Design review of an antibody Fv against Mb1933

The starting design is an antibody Fv of 227 residues, a heavy and a light variable domain, that settles into no reliable position on its target, the UPF0045 protein Mb1933 from Mycobacterium bovis. Every structure and binding effect described here is computed, and nothing has been measured.

Target sequence: MSVLVAFSVTPLGVGEGVGEIVTEAIRVVRDSGLPNQTDAMFTVIEGDTWAEVMAVVQRAVEAVAARAPRVSAVIKVDWRPGVTDAMTQKVATVERYLLRPE

Starting design: VH: QVQLQESGPGLVKPSQTLSLTCSFSGFSLSTVFQSVGWIRQPSGKGLEWLAHIFYNDKKLYNPSLKSRLTISKDTSKNQVSLKITSVTAADTAVYFCAHIDGSQGAMAYWGQGTLVTVSS VL: DIQMTQSTSSLSASVGDRVTITCRASQSIDGDLNWYQQKPGKAVKLLIYYTDRLQSGVPSRFSGSGSGTDYTLTISSLQQEDFATYFCQQTFGETRTFGQGTKLEIK

In silico complex, binder last:
Amino acid sequence: MSVLVAFSVTPLGVGEGVGEIVTEAIRVVRDSGLPNQTDAMFTVIEGDTWAEVMAVVQRAVEAVAARAPRVSAVIKVDWRPGVTDAMTQKVATVERYLLRPE
Amino acid sequence: QVQLQESGPGLVKPSQTLSLTCSFSGFSLSTVFQSVGWIRQPSGKGLEWLAHIFYNDKKLYNPSLKSRLTISKDTSKNQVSLKITSVTAADTAVYFCAHIDGSQGAMAYWGQGTLVTVSS
Amino acid sequence: DIQMTQSTSSLSASVGDRVTITCRASQSIDGDLNWYQQKPGKAVKLLIYYTDRLQSGVPSRFSGSGSGTDYTLTISSLQQEDFATYFCQQTFGETRTFGQGTKLEIK
């Protein structure tokens, strides 16, 4: 089973420190153990279950929300329930997706 | 309560493989964010990070030692193992394992350590 | 690889003193810096994570600060139990490098 998420979290209603606040979300993703990549627009993560992937997204959004009065989040999910050839196929799929032109 | 305990051979001859086991309780390597690291300290010296294993078998190794290190886990037994091949006197140290929760990114709970001496 | 330097290997101080221990990274680590305390015969303790966040159960006299490459651990009023060796650690990227340690000794 493969769950691939691309998401972006933006603190709203803050003056300075936007980059520092966004770094909180990046740390949550990096320290989750899930395959991940962050570029200028999105953080991409991949996992085996909906629950584990969305737990990371939720915690990343909450980390930003703790430091801002409002948060805007864009979340795109590519979910493939029932895929059983998981380990090799999921790694190859994530690598192809992450290597695509932006 | 998070607790970790290292076990090892105490004495190992040069050129052999050193095998260490970390047994732990109070957490499981079954969920995202959970991981275990290995650290060593030669007598009178500082801490040297060796390896790190996540709940999903993602592994990080100290690059200077990577060719000699193998980290593995047995989630059902709450154990993590470390092997170091081709040991020399330079591998004599106290070996620690530690729990990392990804919410802190830090080694929050450490074992007491186990001494391993490499001697002929 | 990211190298961590604690320029002072040993520091003498008295109970009640304000003590500052420094740590420098060979490149910017974006605040991914932890502080640990080690005493003989005791488990290593996490004091500070992510530069300035106090671990649960650690006394408030401990604080951390810094950015980029330069980080400090401060003990605002040194207590008898604070004589120990202190290590910084970076967790930026895929390595977990420690500084060589600073031993805090009673004057």

Binder residues carry the prefix H: for the heavy chain or L: for the light chain, and residues without a prefix belong to the target. Numbering runs sequentially along each chain and follows no antibody scheme. Each round applies one or more mutations to the incumbent, the best design so far, and is judged against it.

Round 1. Leucine in place of H:Phe33, in CDR-H1, is predicted to weaken binding. The side chain stays hydrophobic but gives up its aromatic ring. Neither version has a dependable pose, so the loss cannot be traced to a contact, and the starting design remains the incumbent.

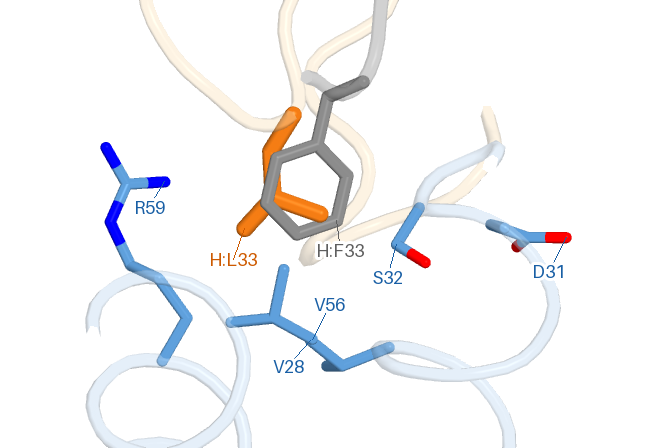
Leucine in place of H:Phe33, with the old side chain gray, the new one orange, and target residues Val28, Asp31, Ser32, Val56 and Arg59 blue. Here and below, any dashes link polar atoms that lie close in one sampled model; a bond that most other predictions lack is treated as absent in the text.

Round 2. With tyrosine in place of H:Val32 and asparagine in place of H:Phe33, computed binding goes down. The pair shifts the aromatic ring one position along CDR-H1 and leaves a small polar amide where it was. The placement is still uncertain, the two effects cannot be separated, and both mutations are dropped.

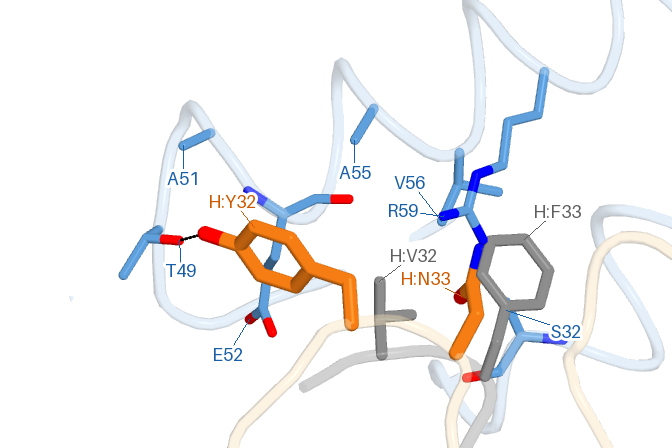
Tyrosine in place of H:Val32 and asparagine in place of H:Phe33, with target residues including Ser32, Glu52, Val56 and Arg59.

Round 3. Threonine in place of H:Phe54 gives a predicted loss and is not kept. A short, partly polar side chain offers CDR-H2 less surface to bury than a phenyl ring does. That may be the cost, though there is no trustworthy pose to check it against.

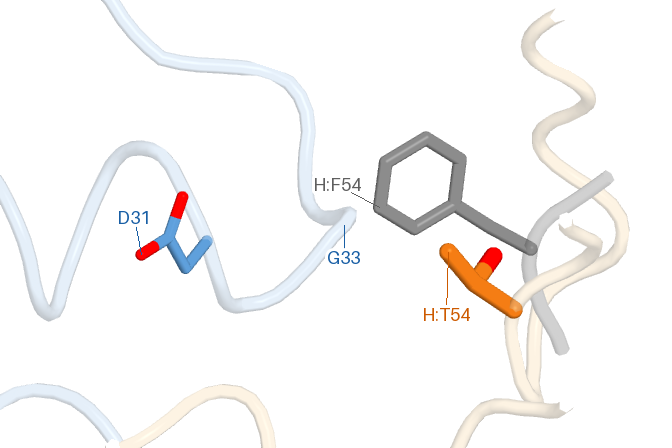
Threonine in place of H:Phe54, with target residues Asp31 and Gly33.

Round 4. The variant with valine in place of H:Tyr55 and arginine in place of L:Gly93 is predicted to bind more weakly. CDR-H2 loses a ring and its hydroxyl, while CDR-L3 trades a flexible glycine for a long, positive side chain. With the binder still unsettled, no contacts explain the result, and the incumbent stands.

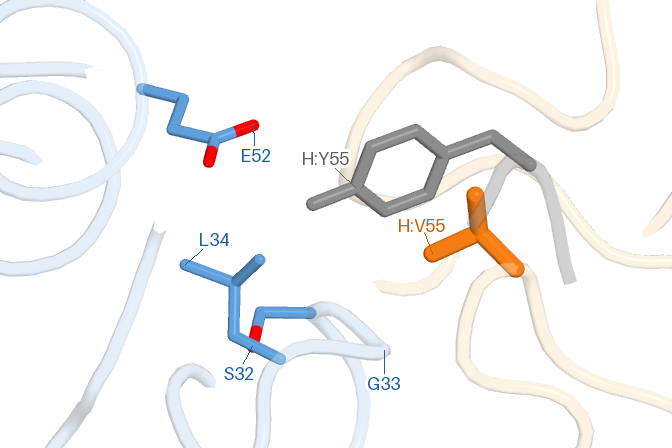
Valine in place of H:Tyr55, with target residues Ser32, Gly33, Leu34 and Glu52.

Round 5. Isoleucine in place of H:Asn56, together with tryptophan in place of L:Arg53, is predicted to weaken binding. Both replace a polar or charged group with a largely hydrophobic one, in CDR-H2 and CDR-L2 respectively. The added nonpolar surface brings no reliable pose, and neither mutation is carried forward.

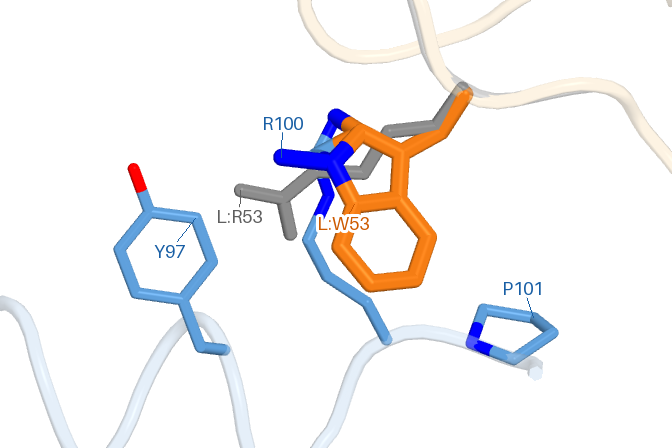
Tryptophan in place of L:Arg53, with the old binder laid onto the new pose and target residues Tyr97, Arg100 and Pro101 drawn.

Round 6. Threonine in place of L:Gly93 is predicted to strengthen binding, and this variant becomes the incumbent. The binder now has a defined position on the target, yet the threonine itself makes no consistent contact, so its contacts do not explain the gain. One possibility is that a branched residue limits the flexibility of CDR-L3 and helps position its neighbours.

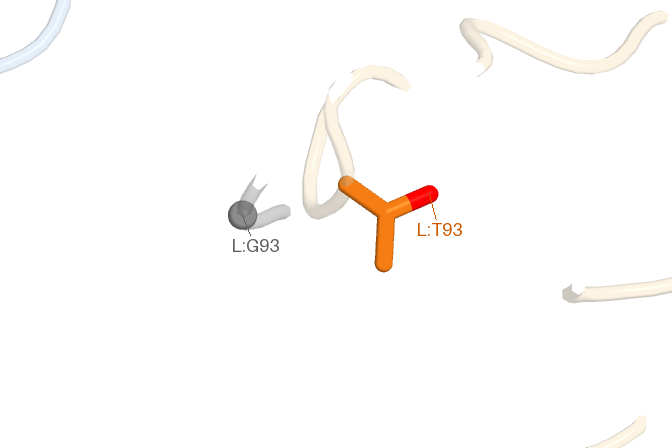
Threonine in place of L:Gly93, with no target residue near enough to be drawn.

Round 7. With tyrosine in place of both H:Phe54 and H:Gly102, computed binding goes down sharply. In the incumbent, H:Phe54 rests on the target loop at Ser32 and Gly33, and H:Gly102 in CDR-H3 grazes Asp31. The variant loses its defined pose and is dropped. Adding a whole ring to glycine is a much bigger change than adding a hydroxyl to phenylalanine, but this round cannot apportion the loss.

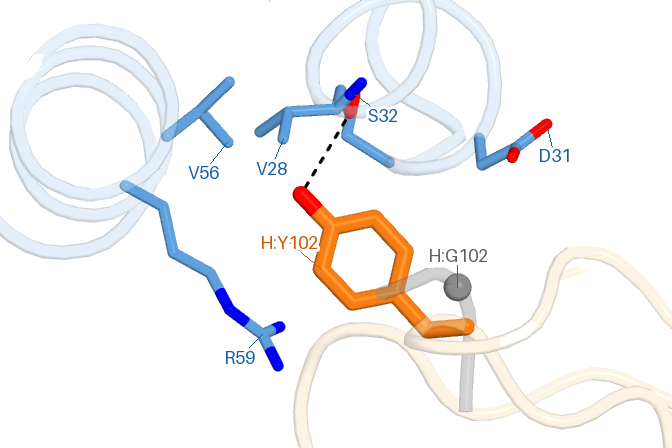
Tyrosine in place of H:Gly102, with target residues Val28, Asp31, Ser32, Val56 and Arg59.

Round 8. Tyrosine in place of H:Asn56 and tryptophan in place of L:Thr91 give a large predicted loss. Beforehand, H:Asn56 hydrogen-bonds to the backbone of Gly33, and L:Thr91 in CDR-L3 just reaches Arg30. Afterwards the binder cannot be placed reliably. Either aromatic could crowd a spot that suits a small polar residue, and neither is kept.

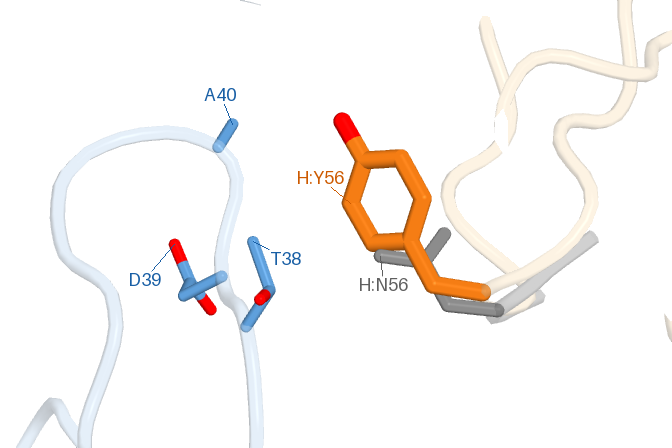
Tyrosine in place of H:Asn56, with the old binder laid onto the new pose and target residues Thr38, Asp39 and Ala40 drawn.

Round 9. The variant with leucine in place of H:Phe33, alanine in place of H:Ser103 and histidine in place of L:Arg53 is predicted to bind more tightly, and it becomes the incumbent. L:Arg53 forms a salt bridge with Glu24 but lies near the like charges of Arg27 and Arg67, whereas histidine hydrogen-bonds to Glu24 without that repulsion. H:Leu33 still packs against Val28, Ser32 and Arg59, but gives up Asp31, Val56 and a backbone hydrogen bond with Ser32. H:Val32 also loses contact with Ser32. In CDR-H3, the serine brushes Arg59 and the alanine brushes Val28 as well. Relief of repulsion may outweigh the thinner packing, though no mutation is isolated.

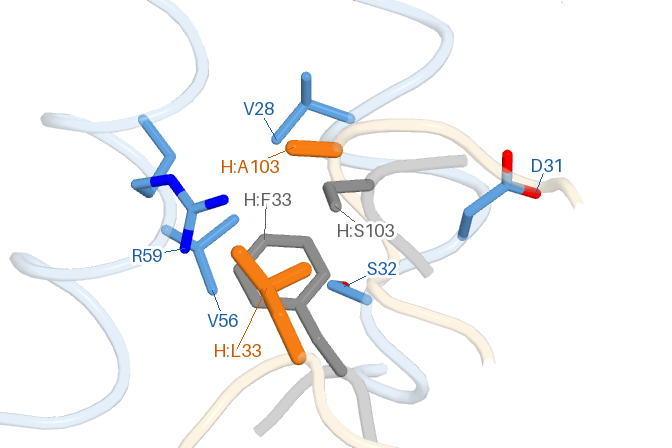
Leucine in place of H:Phe33 and alanine in place of H:Ser103, with target residues Val28, Asp31, Ser32, Val56 and Arg59.

Round 10. Isoleucine in place of H:Gln104 and arginine in place of L:His53 are together predicted to weaken binding, so the incumbent stays. Neither side chain at H:104, in CDR-H3, engages the target steadily. The arginine regains its salt bridge with Glu24 and lies against Arg67, close to its positive charge. Elsewhere L:Asp32 gains packing against Arg27, and L:Tyr50 loses a hydrogen bond to Asp31. These mixed changes point to no single cause.

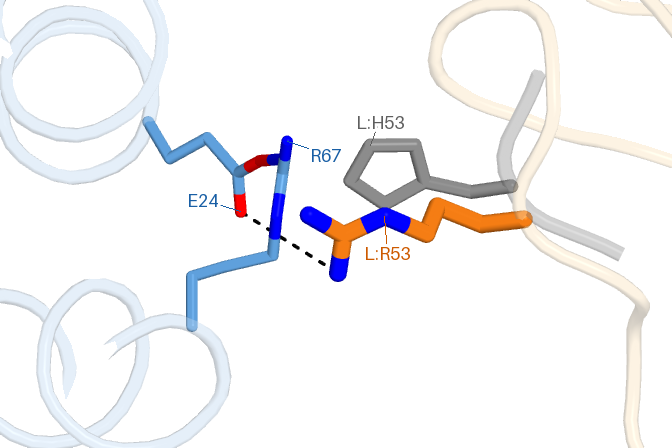
Arginine in place of L:His53, with target residues Glu24 and Arg67.

Round 11. Histidine in place of H:Gly102 sends computed binding down steeply and is dropped. The glycine lightly touches Arg27, Val28 and Asp31 on a target helix, and with histidine no dependable pose remains. Taken with the tyrosine of round 7, this suggests that a ring has no room here, or that CDR-H3 needs a backbone shape that glycine allows.

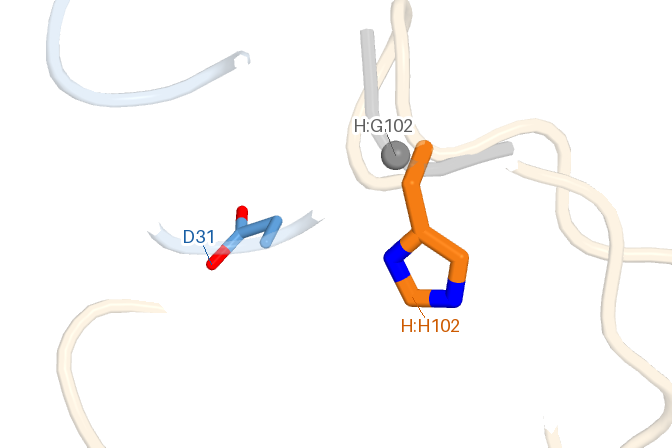
Histidine in place of H:Gly102, with target residue Asp31.

Round 12. Aspartate in place of L:Thr91 brings a large predicted loss and is not kept. The threonine only skims Arg30, and although an acid might seem a natural partner for that arginine, the variant has no settled placement. The position may be too enclosed to accept a charge, or too near the target's Asp31.

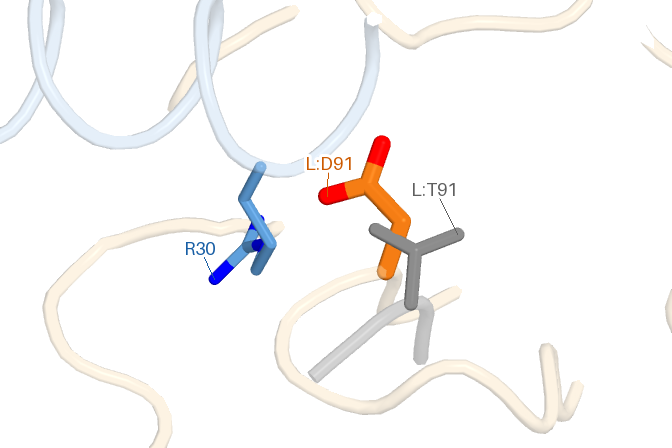
Aspartate in place of L:Thr91, with target residue Arg30.

Round 13. Serine in place of L:Asp32 and arginine in place of L:His53 give a slight predicted gain, and both enter the incumbent. In CDR-L1, salt bridges with Arg27 and Arg30 give way to faint contact with Thr23 and Arg27. The arginine turns a hydrogen bond with Glu24 into a salt bridge, bonds to the backbone of Ala63 and packs against Arg67 despite their like charges. H:Val32 picks up Leu34 and Val56, and H:Leu33 gains the backbone bond with Ser32. Against this, H:Lys58 leaves Gly33, H:Asp101 loses a salt bridge with Arg59, and L:Asp30 loses a backbone hydrogen bond to Arg27. So many trades may explain the narrow margin.

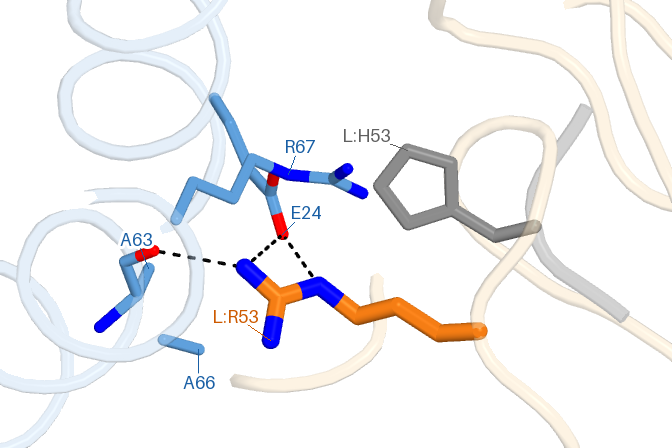
Arginine in place of L:His53, with target residues Glu24, Ala63, Ala66 and Arg67.

Round 14. With valine in place of H:Ala106, isoleucine in place of L:Asp30 and glycine in place of L:Thr93, the design is predicted to bind far more weakly. In the incumbent, H:Ala106 has no regular target contact, L:Asp30 rests on Thr23 near the like charge of Glu20, and L:Thr93 grazes Arg30. The variant's pose is uncertain, and all three mutations are dropped. Undoing round 6 is a plausible cause, but the other two may contribute.

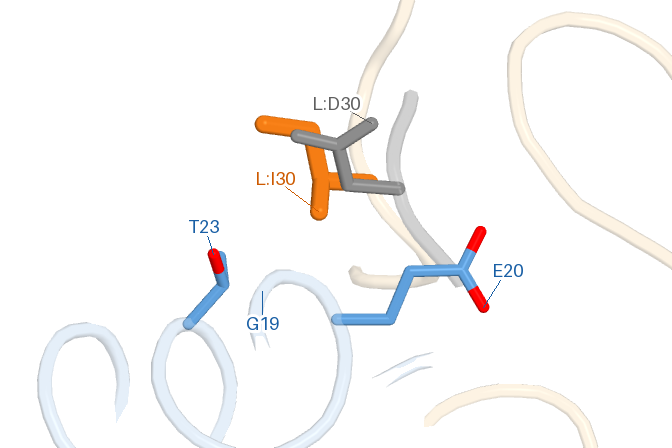
Isoleucine in place of L:Asp30, with target residues Gly19, Glu20 and Thr23.

Round 15. Tryptophan in place of L:Thr91, now on its own, is predicted to weaken binding greatly, leaving the incumbent unchanged. The threonine by now makes a backbone hydrogen bond to Arg30, while the tryptophan variant cannot be positioned with confidence. With both aspartate and tryptophan disfavored, the site appears to need a small, uncharged residue.

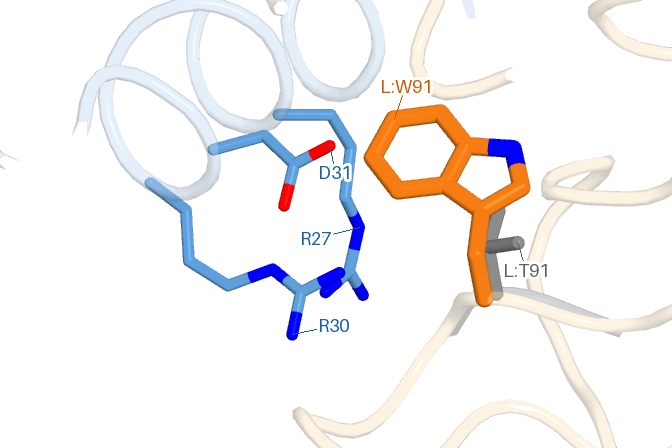
Tryptophan in place of L:Thr91, with target residues Arg27, Arg30 and Asp31.

Round 16. With phenylalanine in place of H:Leu33 and serine in place of H:Ala103, computed binding goes up, and both starting residues return to the incumbent. Leucine packs only against Ser32 and Arg59, while the ring also covers Val28, Asp31 and Val56 and keeps the backbone bond with Ser32. The serine replaces packing against Arg59 with a hydrogen bond to it. H:Lys58 regains Gly33 as H:Tyr55 moves off it. Fuller packing between the target helices and the added polar contact could both contribute.

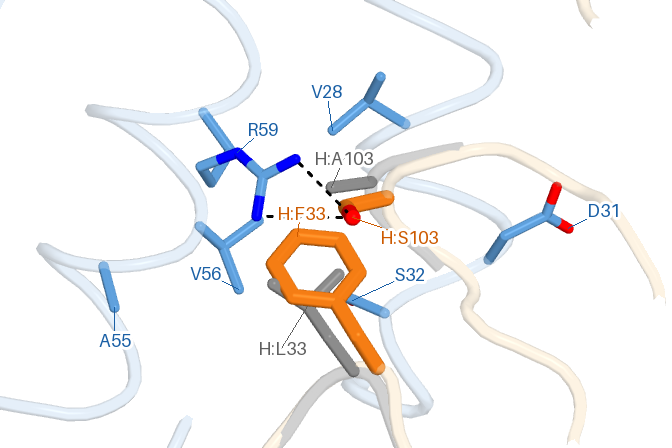
Phenylalanine in place of H:Leu33 and serine in place of H:Ala103, with target residues including Val28, Ser32, Val56 and Arg59.

Round 17. Phenylalanine in place of H:Tyr55 leaves predicted binding about the same, so the tyrosine stays. Removing the hydroxyl ends a hydrogen bond to Glu52, and the ring rests on Gly33 instead. L:Tyr50 gains hydrogen bonds to the backbone of Glu20 and Glu24 but stops packing against Arg27, as does L:Arg53 against Arg67. The Glu52 bond seems to be either worth little or offset by these shifts.

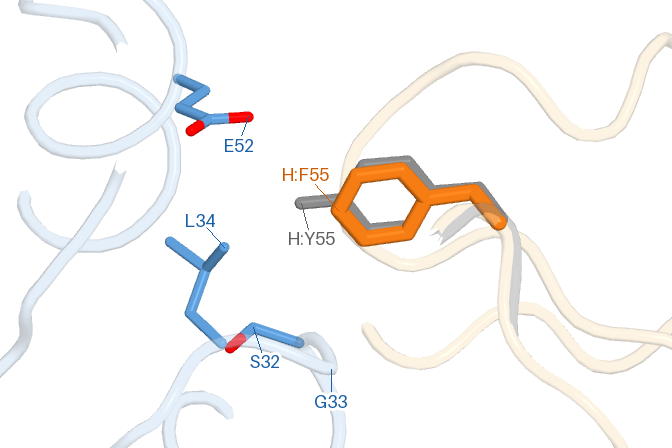
Phenylalanine in place of H:Tyr55, with target residues Ser32, Gly33, Leu34 and Glu52.

Round 18. Leucine in place of H:Phe33, alanine in place of H:Ser103 and glutamate in place of L:Arg96 give a predicted loss and are dropped. Leucine no longer reaches Val28 or Asp31, and alanine packs against Arg59 without the hydrogen bond. L:Arg96 in CDR-L3 forms a salt bridge with Asp31, albeit near Arg30, whereas glutamate finds no steady partner. H:Phe54 also parts from Asp31, H:Lys58 from Gly33 and L:Asp30 from Thr23. New bonds from L:Ile29 and L:Asp30 to Arg27, and from L:Tyr50 to the Glu24 backbone, apparently do not compensate. Since the round also reverses round 16, the effect of the charge swap alone is unknown.

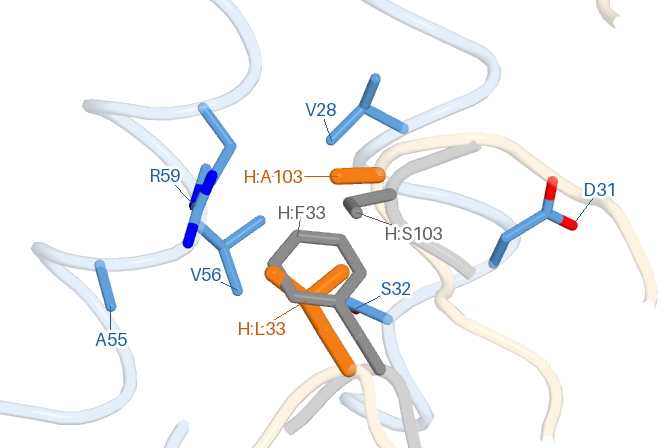
Leucine in place of H:Phe33 and alanine in place of H:Ser103, with target residues including Val28, Asp31, Val56 and Arg59.

Round 19. Isoleucine in place of H:Gln104 is predicted to strengthen binding and joins the incumbent. The glutamine has no lasting contact, and the isoleucine only brushes Arg27 and Arg59. Its neighbour H:Ser103, however, gains packing and a backbone hydrogen bond with Arg59, and L:Asp30 gains a hydrogen bond to Thr23. The benefit may therefore be indirect, with the branched side chain helping to seat CDR-H3. It may also depend on the surrounding sequence, since the same mutation is part of the predicted loss in round 10.

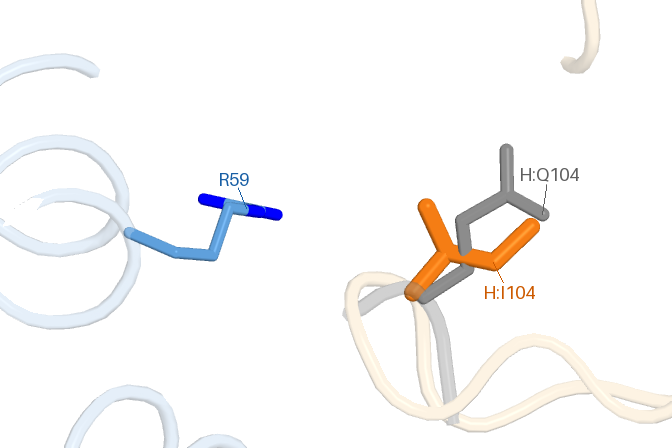
Isoleucine in place of H:Gln104, with target residue Arg59.

The best design overall is the incumbent after round 19, which has a confidently modelled interface and is predicted to bind far more tightly than the start. It differs by isoleucine in place of H:Gln104, serine in place of L:Asp32 and threonine in place of L:Gly93.

Final design: VH: QVQLQESGPGLVKPSQTLSLTCSFSGFSLSTVFQSVGWIRQPSGKGLEWLAHIFYNDKKLYNPSLKSRLTISKDTSKNQVSLKITSVTAADTAVYFCAHIDGSIGAMAYWGQGTLVTVSS VL: DIQMTQSTSSLSASVGDRVTITCRASQSIDGSLNWYQQKPGKAVKLLIYYTDRLQSGVPSRFSGSGSGTDYTLTISSLQQEDFATYFCQQTFTETRTFGQGTKLEIK

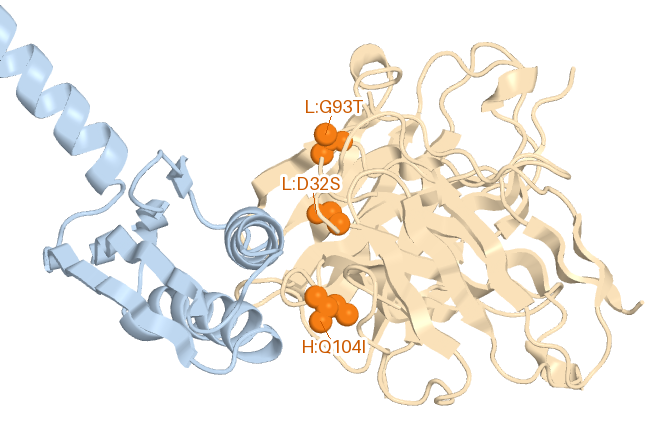
The whole final complex, with the target pale blue, the binder pale orange and the side chains that differ from the start as orange spheres.

On this target, the predictions favor a heavy chain that covers the Ser32 to Leu34 loop and the adjoining helical surface around Val28, Val56 and Arg59. Phenylalanine at H:33 spans this patch and is preferred to leucine when compared alone. Beside it, H:Val32 packs against Leu34, Glu52 and Val56, the ring of H:Phe54 lies over Asp31 to Gly33, and the small polar H:Asn56 and H:Ser103 hydrogen-bond to Gly33 and Arg59 respectively. Either tyrosine or phenylalanine serves at H:55.

The light chain meets a more charged surface, where the favored design pairs L:Arg53 with Glu24, L:Asp52 with Arg67 and L:Arg96 with Asp31. The aromatic L:Tyr50 lies against Glu24 and Arg27, and L:Phe92 against Thr23. None of these residues is tested alone, and salt bridges are an imperfect guide, since those of L:Asp32 are given up within a slight predicted gain. The predictions also favor threonine at L:93 and, in this setting, isoleucine at H:104, branched residues that hardly touch the target. They most clearly advise against a ring in place of H:Gly102, and against bulk or negative charge in place of L:Thr91.